Client: The target is a DNA-packaging protein from Paenibacillus, and the chain shown may be one domain of it. I also have a starting minibinder of 84 residues.
Target sequence: MPLEDEVLDLIKQRMGLQEPVLDGLIKSYMDEIRQRILNYTRQQVVPTGLKYTWMNMTLDLLKVREYNRPEVAALLGAEAVEVKIGDTSVKLGASPSFTADVIVTGYAADLRRYRRMGWQG
Starting binder sequence: QRRRRRRRLEREARRAFKKFYLAMLQAEAGGADVSSAYSRFKKLADKFLDAFERGDDKEAQKILAKLKKELKKFKAELKKKKAA

Computed backbone of the complex, before any changes:
């Protein structure tokens, strides 16, 4: 089973989802995180040892960008304090790349272990 | 043992990094400009990892303490704006 499919399944388990209704949205965020992981580690594919790291980074992105969805609100209630910072229903023009970049920095301790040195490693 | 101390330091750093970036992302979602806080966070996170990877655990611990202080300052700044 491809690692991407495993990560999608893990994310859906954490969200309590069984139907494919959000698969496209989740895969889009997984791809944004995948690109950052590959750029940071200089790998051609996400190493299997980063399976849960990839899942957690994507869940964090979902919590920030999709907090108004009922499926994501359940995650916030289970793991974090309720969202009360201003009017959180208003999304700012912040680029997805900024959000993903700051999450990458937060997981740098995990990602550096798989970093290849130089051009190809 | 030194190996045990280094694993604990790494765990503390991961927790602090996550706390800081979640605070910044939540603040940005609420309309705050977090560019300055992100620049400080990124600088300190990179410095911590550089020191940790070269085995300078004392310097890494100093930098982690600075990062935790910056997180407290950032949260305090957010409270002042929210209370206005």
């Amino acid at each position: 089973m491809p690692l991407e499919d495993e990560v999608l399944d893990l994310i859906k388990q954490r969200m309590g989802l069984q139907e494919p209704v959000l698969d496209g949205l989740i895969k889009s965020y997984m791809d944004e995180i995948r690109q950052r992981i590959l750029n940071y580690t200089r790998q051609q594919v996400v190493p299997t040892g980063l399976k849960y790291t990839w899942m957690n980074m994507t869940l964090d992105l979902l919590k920030v960008r999709e907090y108004n969805r009922p499926e994501v609100a359940a995650l916030l209630g289970a793991e974090a304090v309720e969202v009360k910072i201003g009017d959180t229903s208003v999304k700012l023009g912040a680029s997805p790349s900024f959000t993903a970049d700051v999450i990458v920095t937060g997981y740098a301790a995990d990602l550096r272990r798989y970093r290849r040195m130089g051009w190809q490693g | 043992q030194r190996r045990r101390r280094r694993r604990r330091l790494e765990r503390e750093a991961r927790r602090a990094f996550k706390k800081f970036y979640l605070a910044m992302l939540q603040a940005e979602a609420g309309g705050a400009d977090v560019s300055s806080a992100y620049s400080r966070f990124k600088k300190l996170a990179d410095k911590f990892l550089d020191a940790f990877e070269r085995g300078d655990d004392k310097e890494a611990q100093k930098i982690l303490a600075k990062l935790k202080k910056e997180l407290k300052k950032f949260k305090a700044e957010l409270k002042k704006k929210k209370a206005a």
How does this design sit on the target?

Consultant: No placement of it can be trusted yet, so I can't say which of its residues touch the target. It is the first template, and each substitution is judged against the best design so far. Everything here, poses and binding effects alike, is estimated from computed models, and no experiment has tested it.

Client: The first step changes glutamine 26 to aspartate, in the binder's first helix. What happens?

Consultant: It is predicted to diminish binding, so the template keeps Gln26. The substitution swaps a neutral polar side chain for a negatively charged one. Neither version has a reliable pose, so there are no contacts to explain the drop.

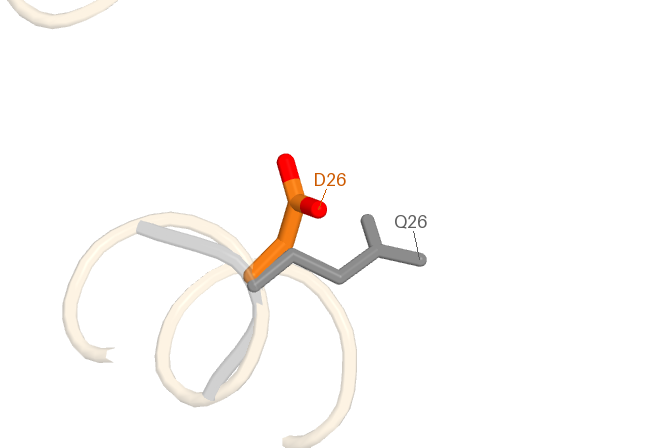
Close-up of glutamine 26 to aspartate, old side chain gray and new one orange; target residues would be blue, but none is close enough to be drawn. In every panel, a dashed line is a polar contact in that particular model; some don't hold up in repeat predictions, and the text doesn't count them.

Client: The next step makes three substitutions together: leucine 22 to arginine and glycine 30 to lysine in helix 1, and glutamate 53 to aspartate in helix 2. How does the trio do?

Consultant: Together they are predicted to boost binding by a large margin, and all three enter the template. The design now has a pose that can be read. Binder Arg22 forms a salt bridge with target Asp60, and binder Asp53 forms one with target Arg112 while also resting against it. Binder Lys30 has no lasting contact. The two charge pairs probably help, but the old pose offers no comparison and the step doesn't show how much each substitution contributes.

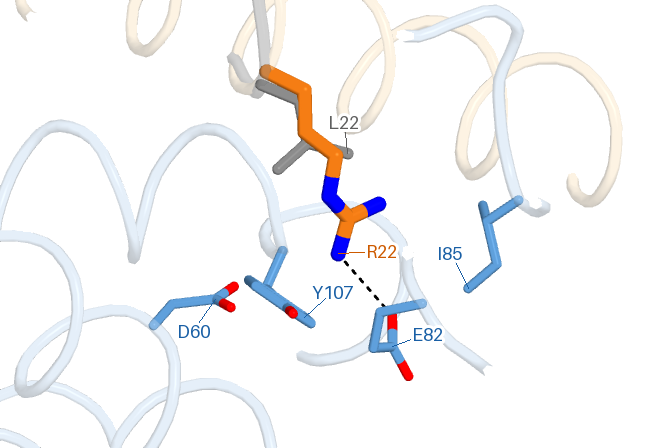
Close-up of leucine 22 to arginine, with target Asp60 and Tyr107 among the residues drawn.

Client: What about arginine 14 to methionine, also in helix 1?

Consultant: This one is predicted to diminish binding, and Arg14 stays. In the template, binder Arg14 lies along target Ala109 and Asp110 and forms a salt bridge with Asp110, despite having the like-charged target Arg113 nearby. Met14 touches target Ala108, Ala109 and Arg112 instead. The binder also shifts: Phe17 leaves target Ala109, and Lys18 loses both target Tyr107 and its own salt bridge with Asp110, while Asp53 picks up one with target Arg115. The likely reason for the drop is that methionine has no charge to offer Asp110.

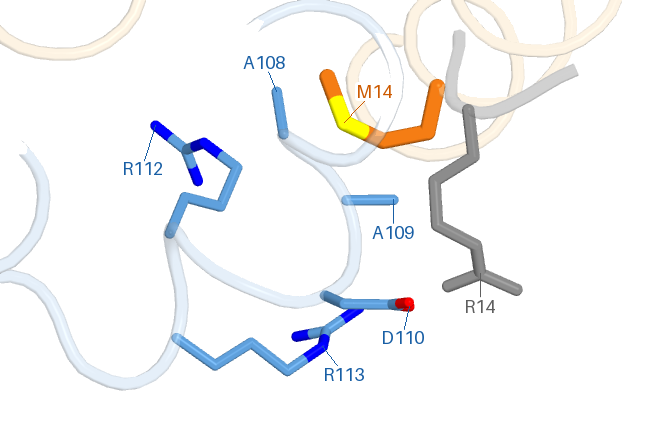
Close-up of arginine 14 to methionine, with target Ala108, Ala109, Asp110, Arg112 and Arg113.

Client: Then three at once: glutamate 10 to valine and leucine 25 to methionine in helix 1, and leucine 49 to glutamine in helix 2?

Consultant: The combination is predicted to diminish binding severely, so none of it is kept. In the template, binder Glu10 rests on target Arg113, Leu25 on target Phe98, and Leu49 on target Ala108 and Arg112. The variant has no dependable pose, so the fate of those contacts is unknown. Putting polar glutamine in place of greasy Leu49 may be part of the trouble, but the step can't separate the three.

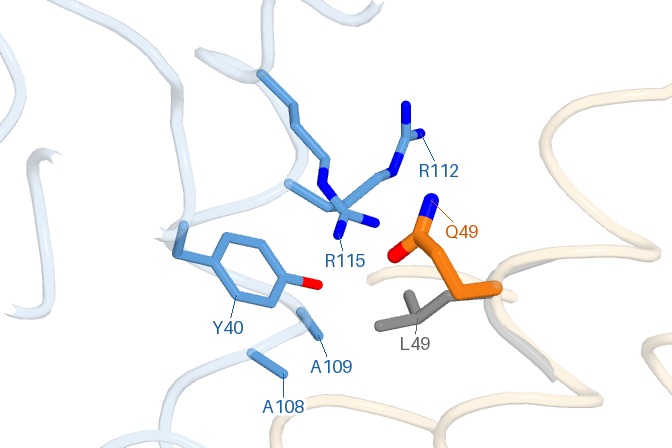
Close-up of leucine 49 to glutamine, with target Ala108, Arg112 and Arg115 among the residues drawn.

Client: Next is aspartate 53 to tyrosine, in helix 2.

Consultant: Binding is predicted to diminish, and the template keeps Asp53. That binder aspartate pairs with target Arg112 through both charge and contact. Tyr53 still lies against Arg112 and reaches target Arg113 as well, but it forms no salt bridge. Beside two positively charged arginines, the lost negative charge probably matters more than the added surface.

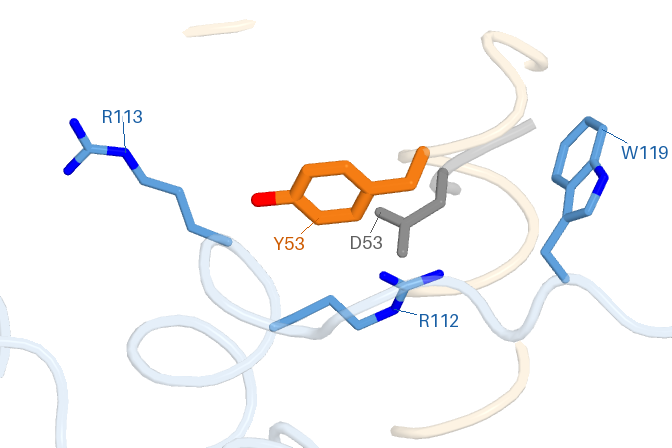
Close-up of aspartate 53 to tyrosine, with target Arg112, Arg113 and Trp119.

Client: Position 14 comes up again, this time as arginine 14 to isoleucine.

Consultant: It too is predicted to diminish binding, so Arg14 remains. Binder Ile14 settles on target Ala108, and the pose moves. The salt bridge to target Asp110 is gone, as it was with methionine. Since both uncharged replacements do worse, the arginine's charge is the likeliest thing being missed.

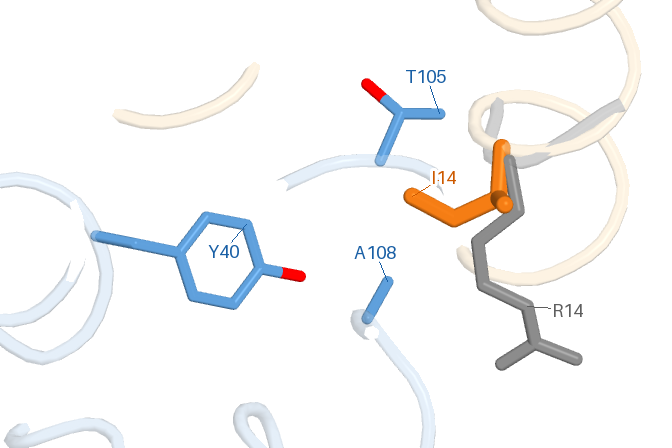
Close-up of arginine 14 to isoleucine, with target Tyr40, Thr105 and Ala108.

Client: And alanine 29 to isoleucine, near the end of helix 1?

Consultant: That is predicted to boost binding, and Ile29 joins the template. Binder Ala29 only grazes target Lys91 and Ala94, while Ile29 lightly meets target Lys63, Leu76 and Val83. Elsewhere, binder Arg22 comes near the like-charged Lys63, and Val34 leaves target Phe98. A larger greasy side chain probably suits the nonpolar Leu76 and Val83, though the contacts are too light to make that certain.

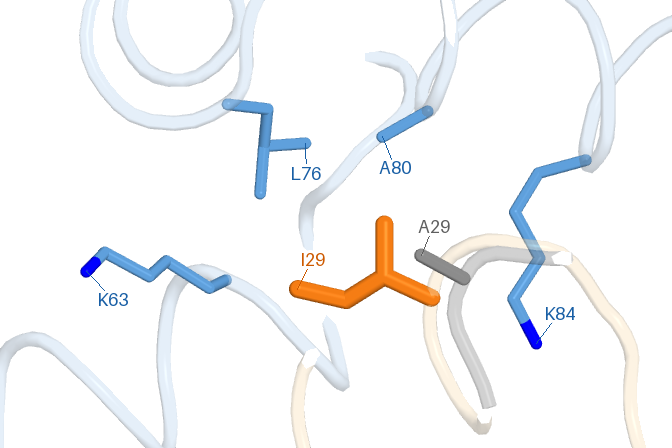
Close-up of alanine 29 to isoleucine, with target Lys63, Leu76, Ala80 and Lys84.

Client: What does methionine 24 to tyrosine do, in the same helix?

Consultant: It is predicted to diminish binding sharply, and Met24 stays. The contacts point the other way. Binder Met24 makes only slight contact with target Phe98 and Val102, whereas Tyr24 sits firmly against both. Binder Lys18 also gains target Gly106 and Leu25 gains target Val64, while Phe41 loses Gly106. Nothing in that list accounts for so large a fall, a reminder that more contact doesn't guarantee a better prediction.

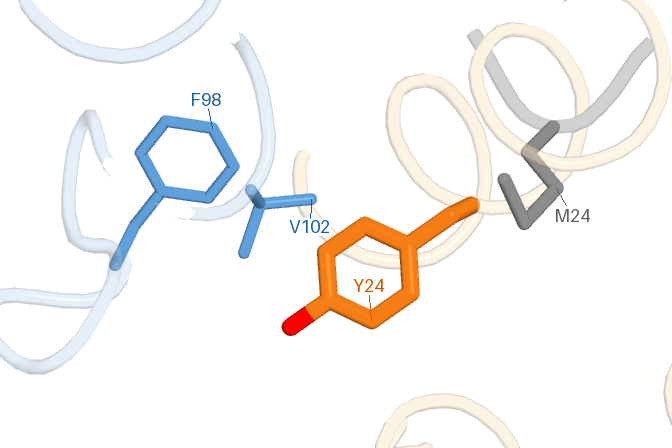
Close-up of methionine 24 to tyrosine, with target Phe98 and Val102.

Client: The following step combines lysine 18 to methionine, isoleucine 29 to tryptophan and lysine 30 to valine, all in helix 1.

Consultant: Predicted binding is essentially unchanged, and the template stays as it was. Binder Met18 keeps its contact with target Tyr107 but gives up Lys18's salt bridge with target Asp110. Trp29 lies on target Tyr67, where Ile29 had lightly met Lys63, Leu76 and Val83. Position 30 touches target Val83 either way. Losses and gains may cancel, but the step can't show that.

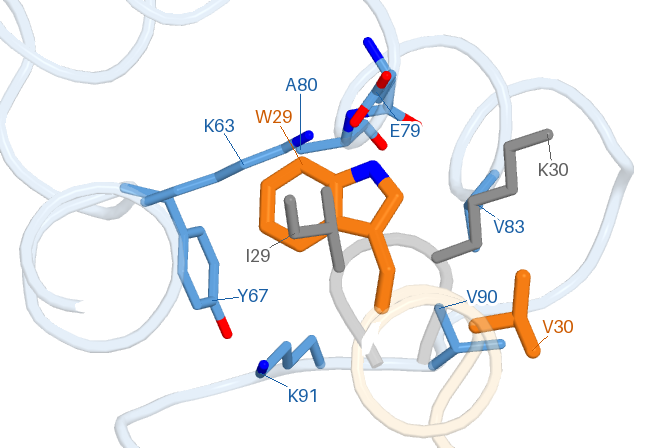
Close-up of isoleucine 29 to tryptophan and lysine 30 to valine, with target Tyr67, Val83 and Lys91 among the residues drawn.

Client: Now aspartate 33 to leucine in the loop after helix 1, with serine 35 to leucine and tyrosine 38 to tryptophan in helix 2?

Consultant: As a set, they are predicted to diminish binding greatly, and all three are dropped. Binder Asp33 and Ser35 have no steady contact in the template. Tyr38 does: it rests on target Val102 and Thr105 and hydrogen-bonds to Thr105. The variant gives no trustworthy pose. Tryptophan is bulkier than tyrosine and lacks its hydroxyl, which may contribute, but the two leucines could be to blame as well.

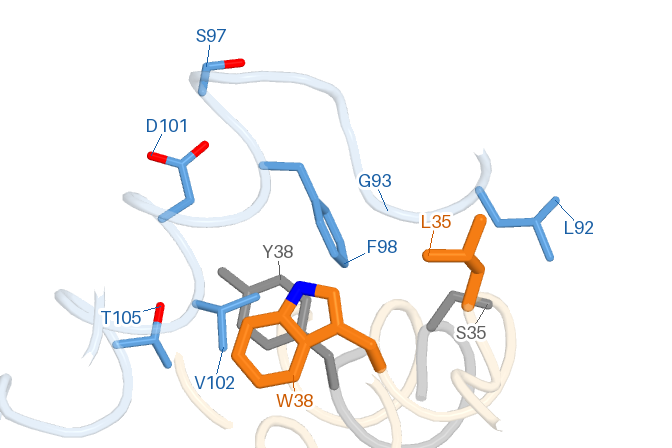
Close-up of tyrosine 38 to tryptophan and serine 35 to leucine, with target Phe98, Asp101, Val102 and Thr105 among the residues drawn.

Client: How about phenylalanine 17 to tryptophan, in helix 1?

Consultant: On its own, this substitution is predicted to diminish binding by a wide margin, so Phe17 is retained. The binder phenylalanine lies against target Ala109, and with tryptophan the pose can no longer be relied on. Both side chains are aromatic and greasy, so the larger size of tryptophan is the likelier problem.

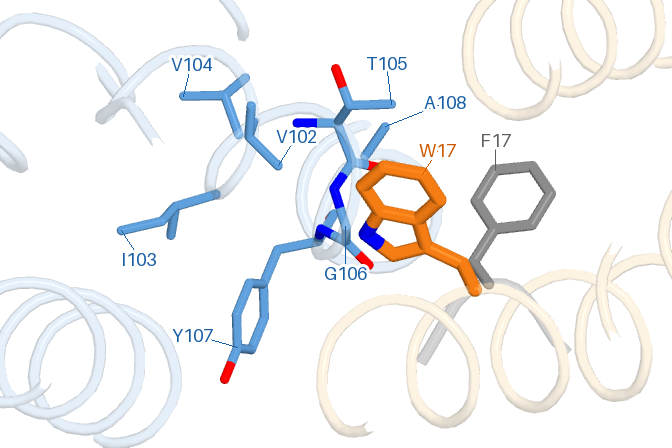
Close-up of phenylalanine 17 to tryptophan, with target Thr105, Gly106, Tyr107 and Ala108 among the residues drawn.

Client: Then glutamate 28 to isoleucine, again in helix 1.

Consultant: It is predicted to boost binding, and Ile28 is carried forward. Binder Glu28 sits against target Phe98, while Ile28 moves onto target Val64, Leu92 and Val102. Around it, binder Leu25 gains Val64 and Val34 regains Phe98, though Arg22 loses a hydrogen bond to target Tyr107. An uncharged, greasy side chain is probably a better match for these nonpolar neighbors.

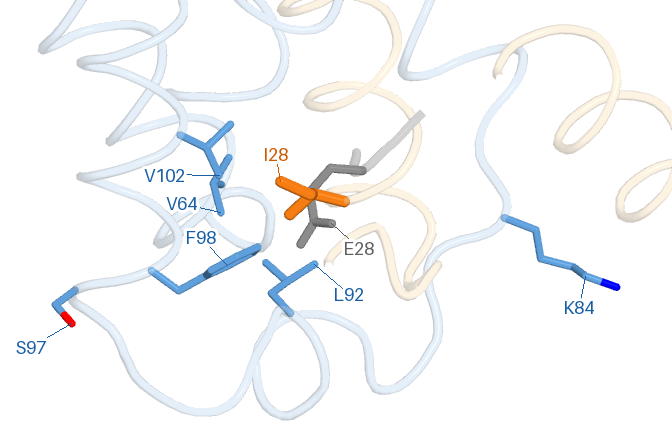
Close-up of glutamate 28 to isoleucine, with target Val64, Leu92, Phe98 and Val102 among the residues drawn.

Client: The next trio is leucine 25 to isoleucine, isoleucine 28 to leucine, and glycine 31 to valine in the loop.

Consultant: The trio is predicted to diminish binding heavily, and the template keeps its own residues. Binder Ile25 holds target Val64 but trades Asp60 for Ile103. Leu28 gives up Val64, Leu92 and Val102 for Phe98. Val31 rests on target Ser89 and Val90, where Gly31 only brushed Leu92. Contacts are rearranged more than lost, so they don't explain the size of the fall, nor which substitution drives it.

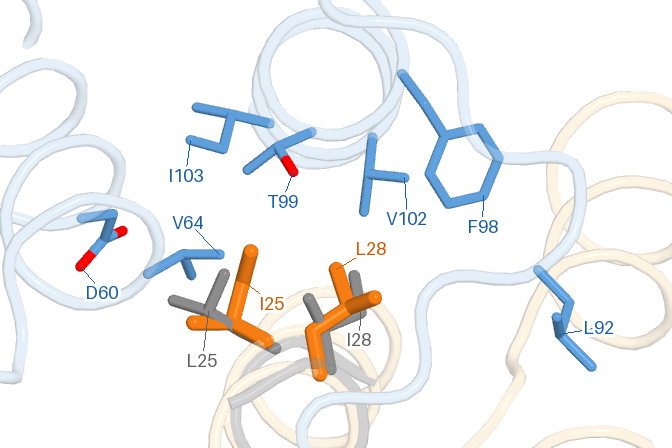
Close-up of isoleucine 28 to leucine and leucine 25 to isoleucine, with target Val64, Leu92, Phe98 and Ile103 among the residues drawn.

Client: Lysine 82 to histidine comes next, in helix 3.

Consultant: No real change in binding is predicted, and Lys82 stays. Neither side chain has a lasting contact with the target, which probably explains why the swap matters so little.

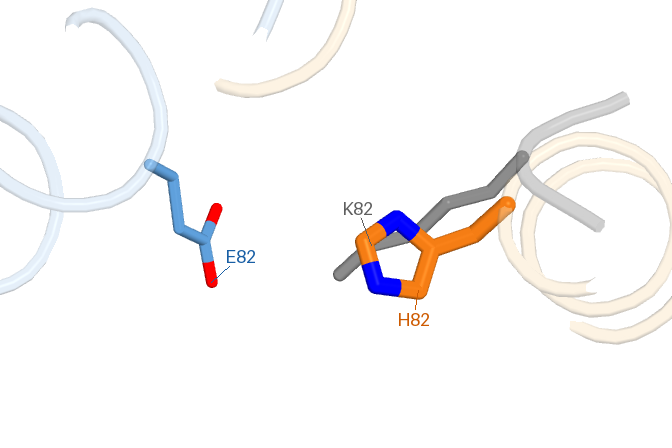
Close-up of lysine 82 to histidine, with target Glu82.

Client: And phenylalanine 17 to aspartate with tyrosine 21 to asparagine in helix 1, plus aspartate 50 to tyrosine in helix 2?

Consultant: Together they are predicted to diminish binding drastically, and none is adopted. In the template, binder Phe17 rests on target Ala109, and Asp50 forms a salt bridge with target Arg112. Tyr21 hydrogen-bonds to target Asp60 and lies against Asp60, Val102, Ile103, Gly106 and Tyr107. The variant has no pose worth reading. Removing two aromatic side chains and a useful charge at once probably hurts, but the shares can't be told apart.

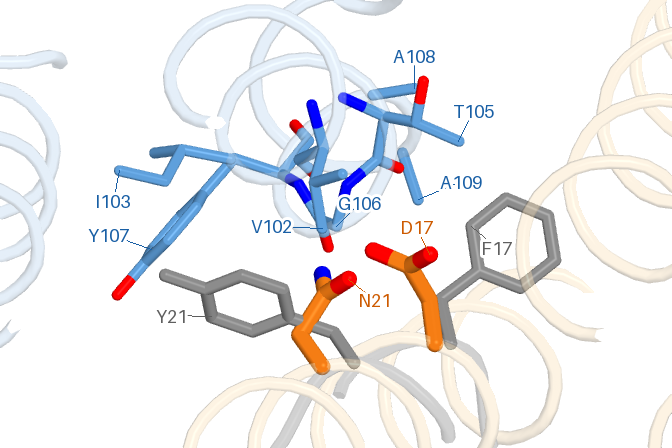
Close-up of tyrosine 21 to asparagine and phenylalanine 17 to aspartate, with target Val102, Gly106, Tyr107 and Ala109 among the residues drawn.

Client: The next step takes tyrosine 21 to alanine and methionine 24 to leucine in helix 1, with serine 35 to arginine in helix 2.

Consultant: This set is predicted to boost binding by a large margin, and all three substitutions enter the template. Binder Ala21 keeps only target Val102 from tyrosine's broad contacts. Leu24 sits firmly on Val102, which Met24 barely reached, and Arg35 lies against target Phe98, which Ser35 merely skimmed. Binder Phe17 gains target Gly106, Lys18 gains a backbone-to-backbone hydrogen bond with Gly106, and Arg22 recovers its hydrogen bond to Tyr107. On the other side, Leu25 loses Asp60 and Ile28 loses Val102. The gains around the small alanine may outweigh what tyrosine gave, but no single substitution can claim the result.

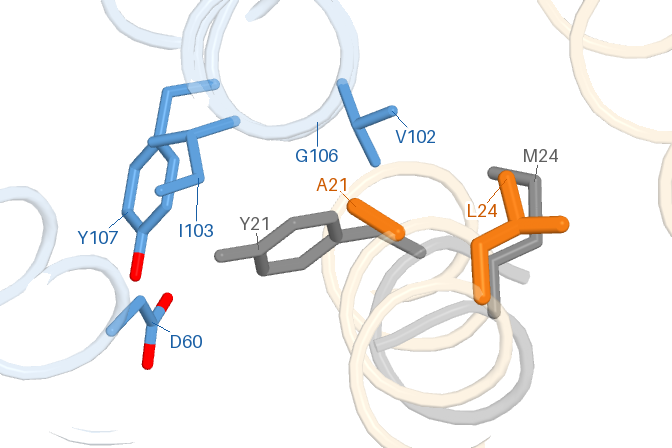
Close-up of tyrosine 21 to alanine and methionine 24 to leucine, with target Asp60, Val102, Ile103, Gly106 and Tyr107.

Client: Which design comes out best overall?

Consultant: The one from that last step, predicted to bind far better than the start. It carries Ala21, Arg22, Leu24, Ile28, Ile29, Lys30, Arg35 and Asp53, and its modeled interface is confident.
Best binder sequence: QRRRRRRRLEREARRAFKKFARALLQAIIKGADVRSAYSRFKKLADKFLDAFDRGDDKEAQKILAKLKKELKKFKAELKKKKAA

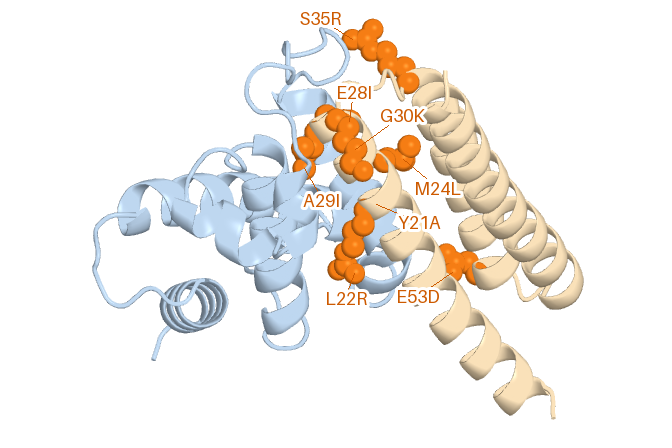
The whole complex, target pale blue and binder pale orange, with side chains that differ from the start shown as orange spheres.

Client: So what does this target want from a binder?

Consultant: The predictions favor a greasy strip edged with charge. Along helix 1, positions 17, 24, 25, 28 and 29 face a largely nonpolar stretch of the target that includes Val64, Phe98, Val102 and Ala109. Isoleucine is favored over glutamate at 28 and over alanine at 29, each shown by a single substitution. Phenylalanine is favored over tryptophan at 17, and tyrosine is a poor choice at 24. Leucine at 24 and alanine at 21 look good only as part of a group.

Charge matters at the edges. Arginine at 14, facing target Asp110, and aspartate at 53, facing target Arg112, are the best supported, because uncharged replacements do worse at both. Arg22 with target Asp60, Asp50 with Arg112 and Glu10 with Arg113 follow the same logic, but they were only changed alongside other residues. Lys18 also pairs with Asp110, yet a group that removes that charge comes out even, so its value is unclear.

In helix 2, Tyr38 reaches Phe98, Val102 and Thr105 and hydrogen-bonds to Thr105 and to the backbone of Asp101, while Leu49 covers Ala108, Ala109 and Arg112. Keeping both is the cautious choice, since the groups that replace them do badly. Position 82 seems free to vary. What the predictions advise against is stripping the charge from 14 or 53, adding bulk at 17 or 24, and trusting a larger contact area to mean better binding.